# Designing a minibinder for phosphoglycerate mutase

The target is phosphoglycerate mutase from Rotaria sp. Silwood1.

Target sequence: MQWRFYQLNLDIYIVRHGESRYNVNPLDDIINCPLTSYGIEQSIDLNKSSYPKHYSLIISSPLRRCLDTIKSSKITSDLFEINDLFREIYTGRKSDLLYDNEHIFIENEQLINERIKRINDLFI

Starting binder: MISIHIHDFDLSTQRTYDVRVEIDDEDGRFVVDFSSAPFFDGNGDLIAAVRSSGDVPDPEAARELLEAVLLILRAASIRRRNPAR

A model of the two together, with the target as the first chain:
């Protein structure tokens, strides 16, 4: 038995992006779809919640609907990261692309299970 | 013992839903309990904001834990969409 024993507590706040143009009209499927003006209002209202306004770490999807949600919210962090794992699972919509002709690997359950196993191995 | 408490905040209703994930280090098995998360869509874009307490890991370990939590939530979301599978 040579494992280090950690007592670690994380409070993780998952925030959904504000309303996007695609959310209002699925035919408005443009590359890297932006927030609506209502989506920006929702983002501003996030700062009116009882949740903390400053965090140790924020990780966001790279899509601008997510980046603009955090920007409009005025919530801050010591460290801010963009991570492709936080992107919506790609199903062929232009709104889920960062740029024209972007090539996206389609995630599947096997890849998810491999990641879970890797994390489990890290703490054994 | 790693204890992760997730606050899923719905911007449209300004309500929160608590999700509890326990990581049991016995024999390398995870125990995942989504006891009260009615509308978590793990397939969508996510923004995660993190606060920690207790034995604080290095930033890389915290990042890996957050990625694992996201992957667990995506797996749960896939099952809800396709319950027959």
């Amino acid at each position: 038995m040579q494992w280090r024993f950690y007592q670690l507590n994380l409070d993780i706040y998952i925030v959904r992006h504000g309303e996007s143009r695609y959310n209002v009209n699925p035919l408005d499927d443009i590359i890297n779809c932006p927030l609506t003006s209502y989506g920006i209002e929702q983002s501003i209202d996030l700062n009116k919640s009882s949740y903390p306004k400053h965090y140790s770490l924020i990780i966001s999807s790279p899509l601008r609907r997510c980046l603009d949600t955090i920007k409009s919210s005025k919530i801050t962090s010591d460290l801010f990261e963009i991570n492709d794992l936080f992107r919506e699972i790609y199903t062929g919509r232009k709104s889920d692309l960062l740029y024209d002709n972007e090539h996206i690997f389609i995630e599947n359950e096997q890849l998810i299970n491999e990641r879970i196993k890797r994390i489990n191995d890290l703490f054994i | 013992m790693i204890s992760i408490h997730i606050h899923d905040f719905d911007l449209s209703t300004q309500r929160t839903y608590d999700v509890r994930v326990e990581i049991d280090d016995e024999d390398g098995r995870f125990v995942v309990d989504f006891s009260s998360a009615p509308f978590f869509d793990g397939n969508g874009d996510l923004i995660a904001a993190v606060r920690s307490s207790g034995d604080v890991p290095d930033p890389e370990a915290a990042r890996e834990l957050l990625e694992a939590v996201l992957l667990i939530l995506r797996a749960a979301s896939i099952r809800r969409r396709n319950p027959a599978r």

All structures and outcomes here are computed predictions, not measurements, and real binding may differ.

## 1. Binder positions 48 and 63

The swaps are alanine 48 to serine and arginine 63 to glutamate. Strand residue Ala48 lies against target Phe86 and pairs its backbone with Ile59, while helical Arg63 forms a salt bridge with target Glu81.

Honestly, this mutant looks like a large step backward in the prediction. No reliable complex emerges. A hydroxyl beside Phe86 and an acid facing Glu81 are both plausible culprits.

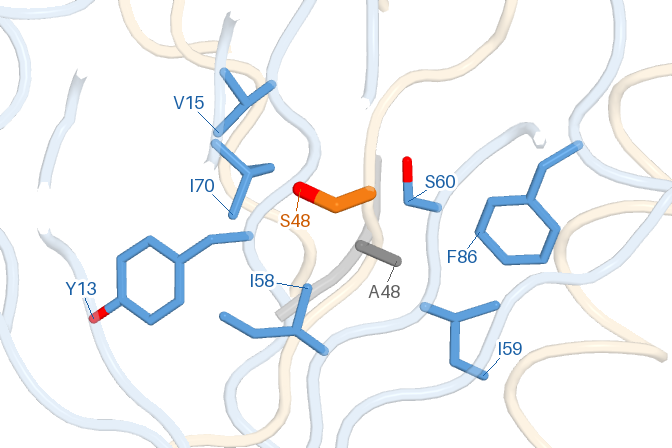
Alanine 48 to serine near target Ile59 and Phe86, with the old side chain gray, the new one orange and target residues blue. Only one of the repeated predictions is pictured each time, with dashes for its possible hydrogen bonds; a bond that most other predictions lack is treated as absent in the text.

## 2. Binder positions 14 and 45

Glutamine 14 goes to methionine and aspartate 45 to alanine. Gln14 has no lasting target contact. Asp45, in a loop, forms a salt bridge with target Arg65 and hydrogen bonds with Ser61 and the Glu88 backbone.

Relative to the best design so far, the swaps weaken the predicted association. Docking becomes uncertain, probably because alanine cannot sustain that polar network.

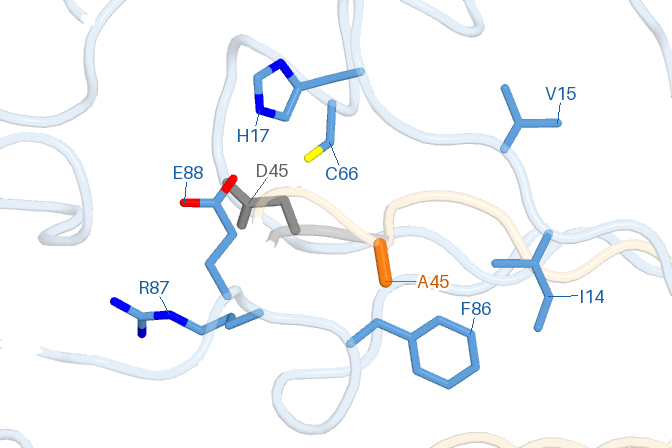
Aspartate 45 to alanine near target Cys66, Arg87 and Glu88.

## 3. Binder positions 7 and 52

Next come histidine 7 to phenylalanine and serine 52 to tyrosine, both on strands. His7 hydrogen-bonds to target Asp11, rests on Tyr13 and pairs with the target's backbone. Ser52 grazes target Asn9, Leu10 and Ser56.

Should these swaps be adopted, the target is expected to be held much more weakly. The binder finds no dependable placement; either ring might crowd the paired strands.

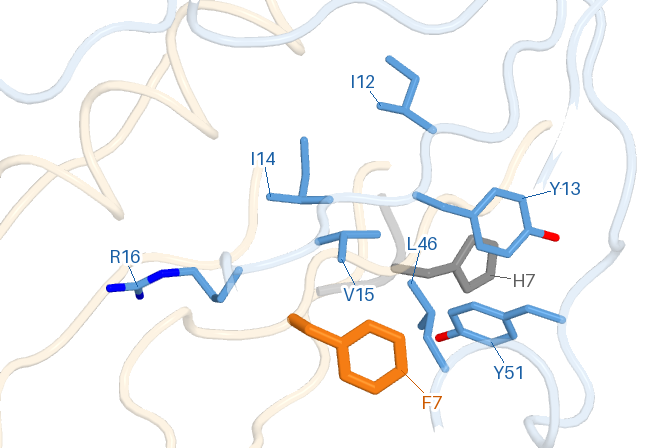
Histidine 7 to phenylalanine, overlaid on the earlier pose, near target Ile12, Tyr13 and Ile14.

## 4. Binder positions 7, 40 and 63

This mutant takes histidine 7 to arginine, phenylalanine 40 to proline and arginine 63 to lysine. His7 contacts target Asp11 and Tyr13, Arg63 pairs with target Glu81, and loop residue Phe40 has no regular partner.

Against the target, this form is predicted to perform on a par with the best design so far, and is not kept. Arg7 loses the Asp11 hydrogen bond but retains the backbone pairing and Tyr13 contact. Pro40 brushes target Arg16, and Lys63 preserves the salt bridge, suggesting that either positive side chain serves.

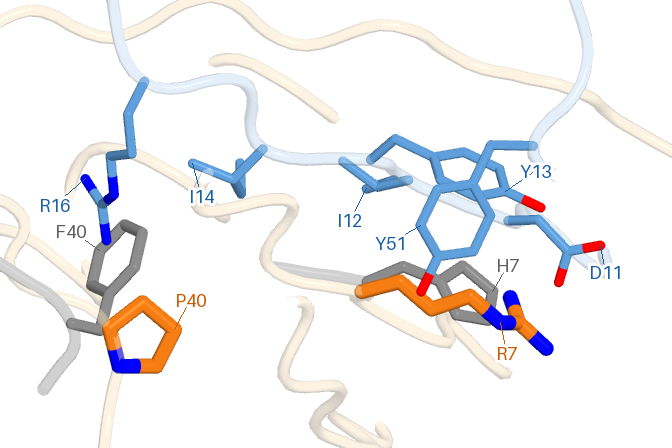
Histidine 7 to arginine and phenylalanine 40 to proline, with target Asp11, Tyr13 and Arg16.

## 5. Binder positions 7 and 79

Histidine 7, beside target Asp11 and Tyr13, becomes tyrosine. Arginine 79, a helical residue just reaching target Glu109, becomes histidine.

Honestly, the modelled mutant looks like a major setback. Its placement is unresolved. Both mutants with a six-membered ring at position 7 fare badly, hinting at poor fit, though each carries another swap.

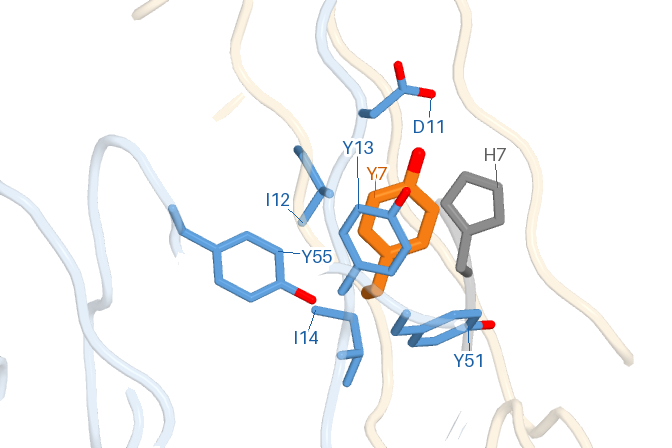
Histidine 7 to tyrosine, overlaid on the earlier pose, near target Asp11, Tyr13 and Tyr51.

## 6. Binder positions 29 and 46

The swaps are arginine 29 to phenylalanine and leucine 46 to isoleucine. Arg29 makes no consistent target contact. Loop residue Leu46 leans on target Phe86 and forms backbone hydrogen bonds with it and Ser61.

Relative to the best design so far, the computed association weakens. No trustworthy pose remains. Isoleucine branches closer to the backbone and may distort this closely bonded loop.

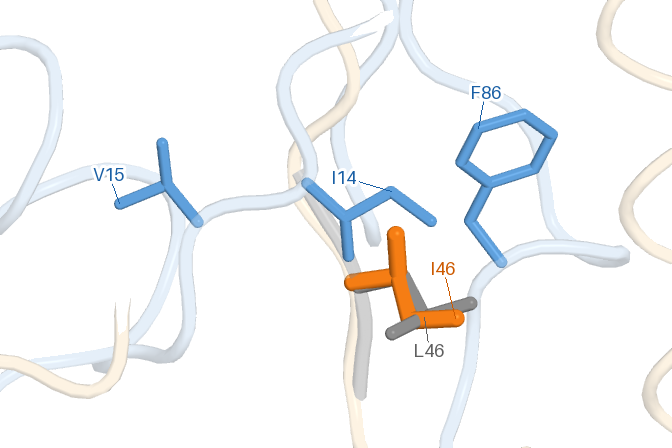
Leucine 46 to isoleucine near target Ile14, Val15 and Phe86.

## 7. Binder positions 2 and 11

Isoleucine 2 goes to valine and leucine 11 to histidine. Ile2, on the first strand, touches target Leu8. Leu11, in the following loop, nestles among target Val15, Arg16, His17 and Leu46.

With these swaps, the target is expected to be held more weakly. The model cannot settle the complex, perhaps because polar histidine suits a partly greasy site poorly.

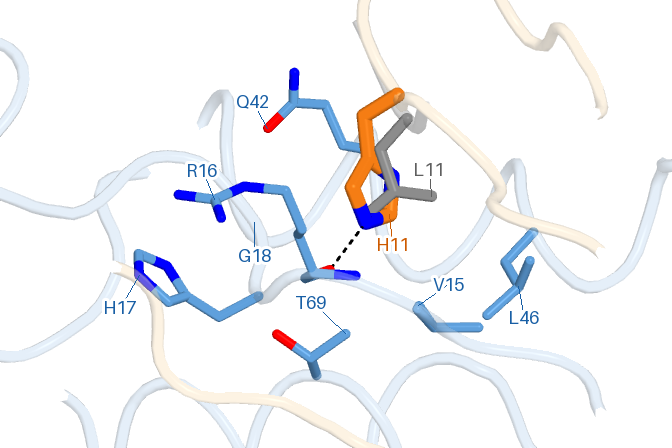
Leucine 11 to histidine among target Val15, Arg16, His17 and Leu46.

## 8. Binder positions 3 and 9

On the first strand, serine 3 becomes arginine and phenylalanine 9 becomes tryptophan. Ser3 pairs its backbone with target Leu8 and Leu10. Phe9 pairs with target Ile14 and lies against Leu46 and Tyr51.

Against the target, this form is predicted to outperform the best design so far, and both swaps carry forward. Arg3 has no steady partner, while Trp9 contacts target Val15 and Leu46. The larger ring may fill this hydrophobic patch better, although the lost backbone bonds leave the explanation incomplete.

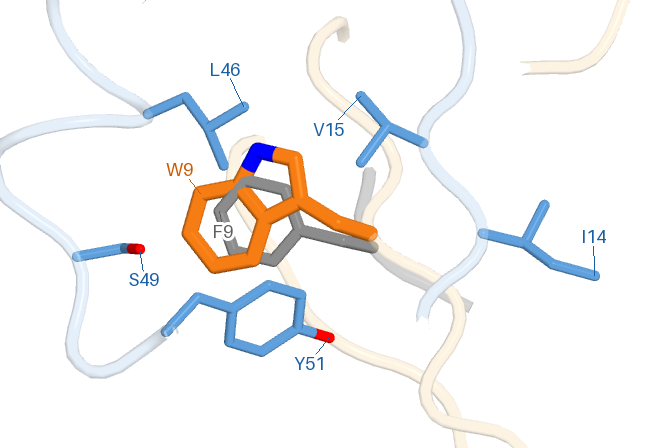
Phenylalanine 9 to tryptophan near target Val15, Leu46 and Tyr51.

## 9. Binder positions 23 and 67

Here isoleucine 23 goes to valine and glutamate 67 to phenylalanine. Strand residue Ile23 touches target Phe123. Helical Glu67 hydrogen-bonds to target Asn83 and rests against Leu85.

Honestly, this mutant looks like a long step backward in the model. No convincing arrangement appears. Phenylalanine cannot supply the Asn83 hydrogen bond, and valine may fall short of Phe123.

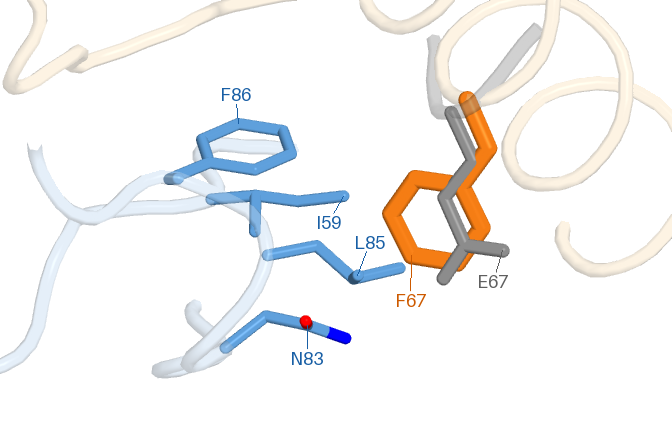
Glutamate 67 to phenylalanine near target Asn83, Leu85 and Phe86.

## 10. Binder positions 67 and 74

Glutamate 67, the partner of target Asn83, becomes glycine, and arginine 74 becomes histidine. From the same helix, Arg74 hydrogen-bonds to the backbone of target Leu85 and Arg87 and touches Ile89.

Relative to the best design so far, the pair weakens the predicted association. Gly67 loses its contacts, and His74 engages target Phe86 instead. Binder Asn43 also lets go of target Ile89. Shorter side chains probably leave this region less well anchored.

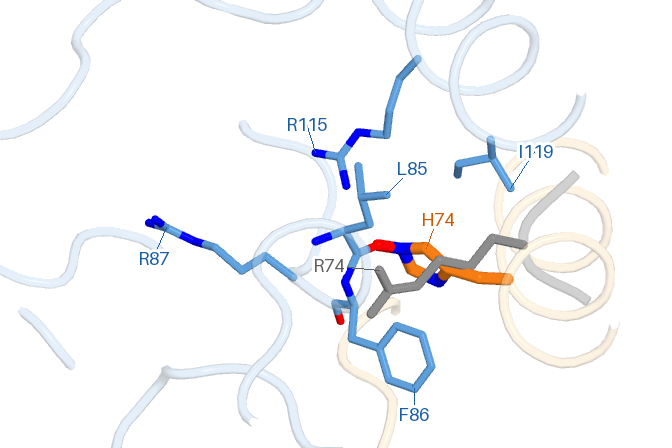
Arginine 74 to histidine, the old binder overlaid on the new pose, near target Leu85, Phe86 and Arg87.

## 11. Binder positions 6, 63 and 74

The swaps are isoleucine 6 to valine, arginine 63 to methionine and arginine 74 to tyrosine. Ile6 skims target Ile14, Arg63 contacts target Ile59 and Glu81, and Arg74 spans target Leu85, Arg87 and Ile89.

Should they be adopted, the predicted hold on the target becomes far weaker. Val6 makes only glancing contact. Met63 trades the salt bridge for contact with target Leu57, and Tyr74 bonds to the backbone of target Phe86 and Arg87 but misses Ile89. Losing both positive charges may be costly.

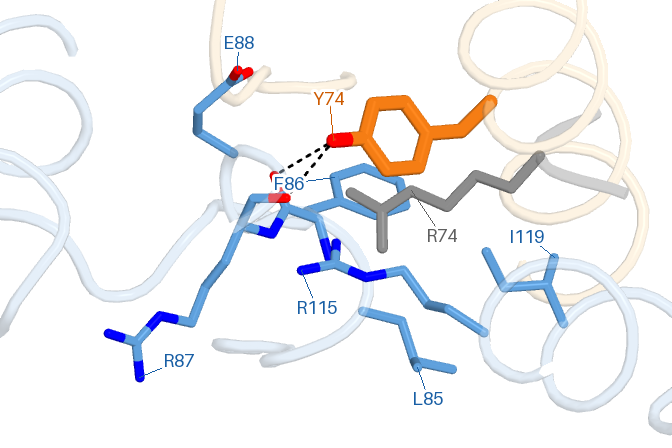
Arginine 74 to tyrosine, the old binder overlaid on the new pose, near target Leu85, Phe86 and Arg87.

## 12. Binder positions 25, 66 and 85

Aspartate 25 goes to arginine, leucine 66 to methionine and arginine 85 to lysine. Loop residue Asp25 has no regular target partner. Helical Leu66 sits against target Ile12, Leu57 and Ile59, and terminal Arg85 forms a salt bridge with target Glu109.

Against the target, this form is expected to do worse than the best design so far. Arg25 grazes target Tyr6 and Met66 keeps the same neighbors, but Lys85 loses Glu109. That loss, or methionine's greater flexibility, could be responsible.

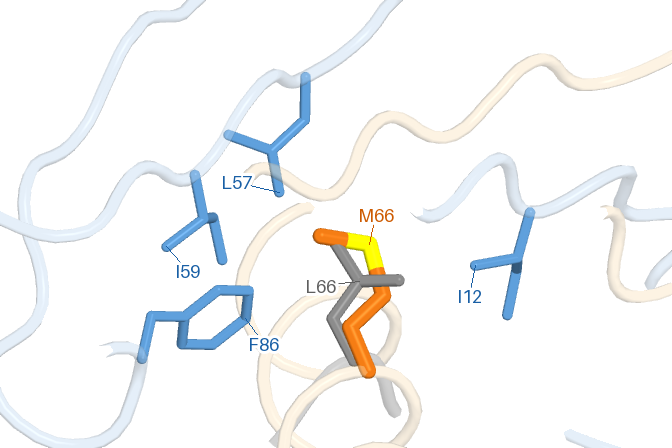
Leucine 66 to methionine among target Ile12, Leu57 and Ile59.

## 13. Binder positions 3, 9 and 49

This mutant changes arginine 3 to leucine, tryptophan 9 to leucine and alanine 49 to aspartate. Arg3 lacks a steady partner, and Trp9 covers target Val15 and Leu46. Strand residue Ala49 pairs its backbone with target Tyr13 and touches Tyr55 and Ile58.

Honestly, the prediction looks like a severe step backward. The binder has no well-defined position. Burying a charge at 49 is probably expensive, and Leu9 offers less hydrophobic surface.

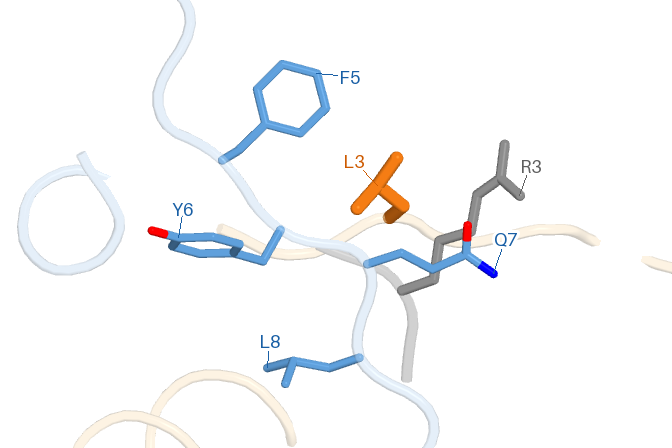
Arginine 3 to leucine, overlaid on the earlier pose, near target Tyr6, Gln7 and Leu8.

## 14. Binder positions 74 and 79

Arginine 74 becomes serine and arginine 79 becomes valine. Arg74 reaches the target's Leu85 and Arg87 backbone and Ile89, while Arg79 now brushes target Asn113.

Relative to the best design so far, the modelled association weakens greatly. Ser74 merely touches Leu85, and Val79 has no lasting contact. Every replacement at 74 loses Ile89, as does binder Asn43 each time, suggesting that arginine's reach matters, though it is never swapped alone.

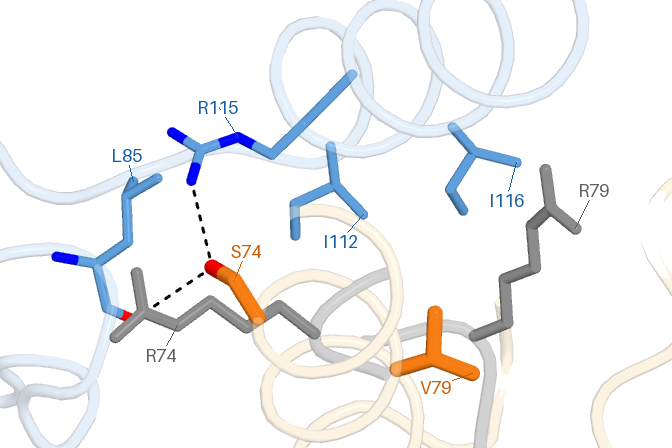
Arginine 74 to serine and arginine 79 to valine, the old binder overlaid on the new pose, near target Leu85, Ile112 and Arg115.

## 15. Binder positions 7, 12 and 73

The swaps are histidine 7 to arginine, serine 12 to glutamine and leucine 73 to tyrosine. His7 now pairs with target Ile14 and touches Tyr51. Loop residue Ser12 has no stable contact, and helical Leu73 just reaches target Ile14.

Should these swaps be adopted, the target is predicted to be held more tightly, so all carry forward. Arg7 pairs with target Ile12 and Ile14 and lies on Tyr13. Gln12 hydrogen-bonds to target Asn23 and the backbone of His17 and Gly18, while Tyr73 settles against Ile14. Since Arg7 also appeared in the neutral mutant 4, the longer side chains at 12 and 73 may matter more.

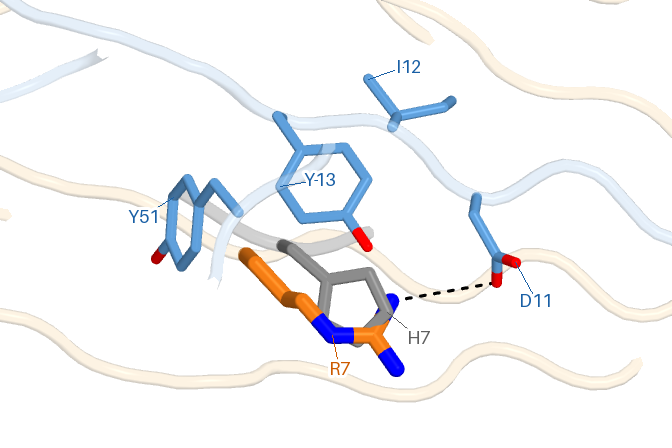
Histidine 7 to arginine near target Asp11, Ile12 and Tyr13.

## 16. Binder positions 8 and 49

Aspartate 8 goes to isoleucine and alanine 49 to leucine, both on strands. Asp8 touches target Ile14. Ala49 pairs with target Tyr13 and contacts Tyr55.

Against the target, this form is computed to perform better than the best design so far, and both swaps stay. Ile8 only skims Ile14, but Leu49 keeps its backbone pairing and reaches target Tyr13, Val15, Tyr55, Ile58 and Ile75. Filling this hydrophobic pocket is the likelier cause, consistent with the poor showing of the Asp49 mutant.

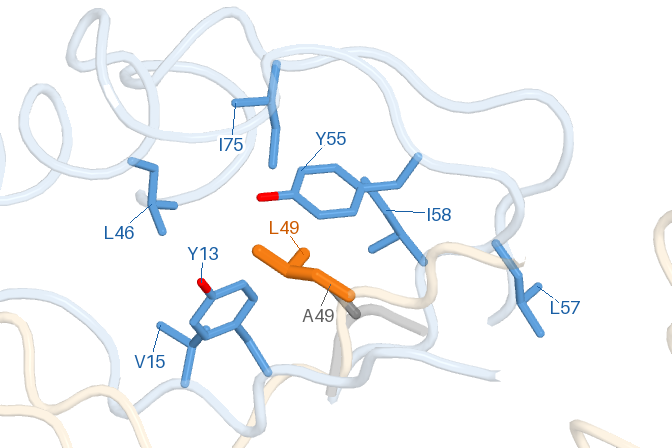
Alanine 49 to leucine among target Tyr13, Val15, Tyr55, Ile58 and Ile75.

## What the target wants

Mutant 16 is the best overall, predicted to be far better than the start, with a confidently modelled interface. It carries Arg3, Arg7, Ile8, Trp9, Gln12, Leu49 and Tyr73.

Final binder: MIRIHIRIWDLQTQRTYDVRVEIDDEDGRFVVDFSSAPFFDGNGDLIALVRSSGDVPDPEAARELLEAVLLIYRAASIRRRNPAR

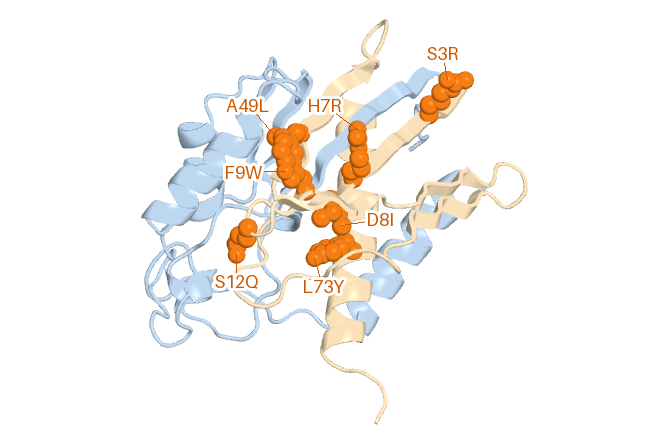
The final complex, target pale blue and binder pale orange, with side chains that differ from the start as orange spheres.

The predictions favor backbone pairing with the target's strands through binder positions 7, 9 and 46 to 53. Alongside it, they favor hydrophobic side chains: tryptophan at 9 and leucine at 11 against target Val15 and Leu46, leucine at 46, and leucine at 49 in the pocket by Tyr55 and Ile58. On the helix, binder Leu70, Leu71 and Ile72 cover target Leu85, Phe86, Ile112 and Ile116.

The favored polar anchors are binder Gln12 near target His17 and Asn23, Asp45 at target Arg65, a positive residue at 63 facing target Glu81, Glu67 at target Asn83, and Arg74 reaching the target's Leu85 and Arg87 backbone.

The predictions discourage removing those anchors, placing phenylalanine or tyrosine at 7, or introducing polar side chains at 11, 48 or 49. Because every mutant combines swaps, each preference for a single position remains an inference.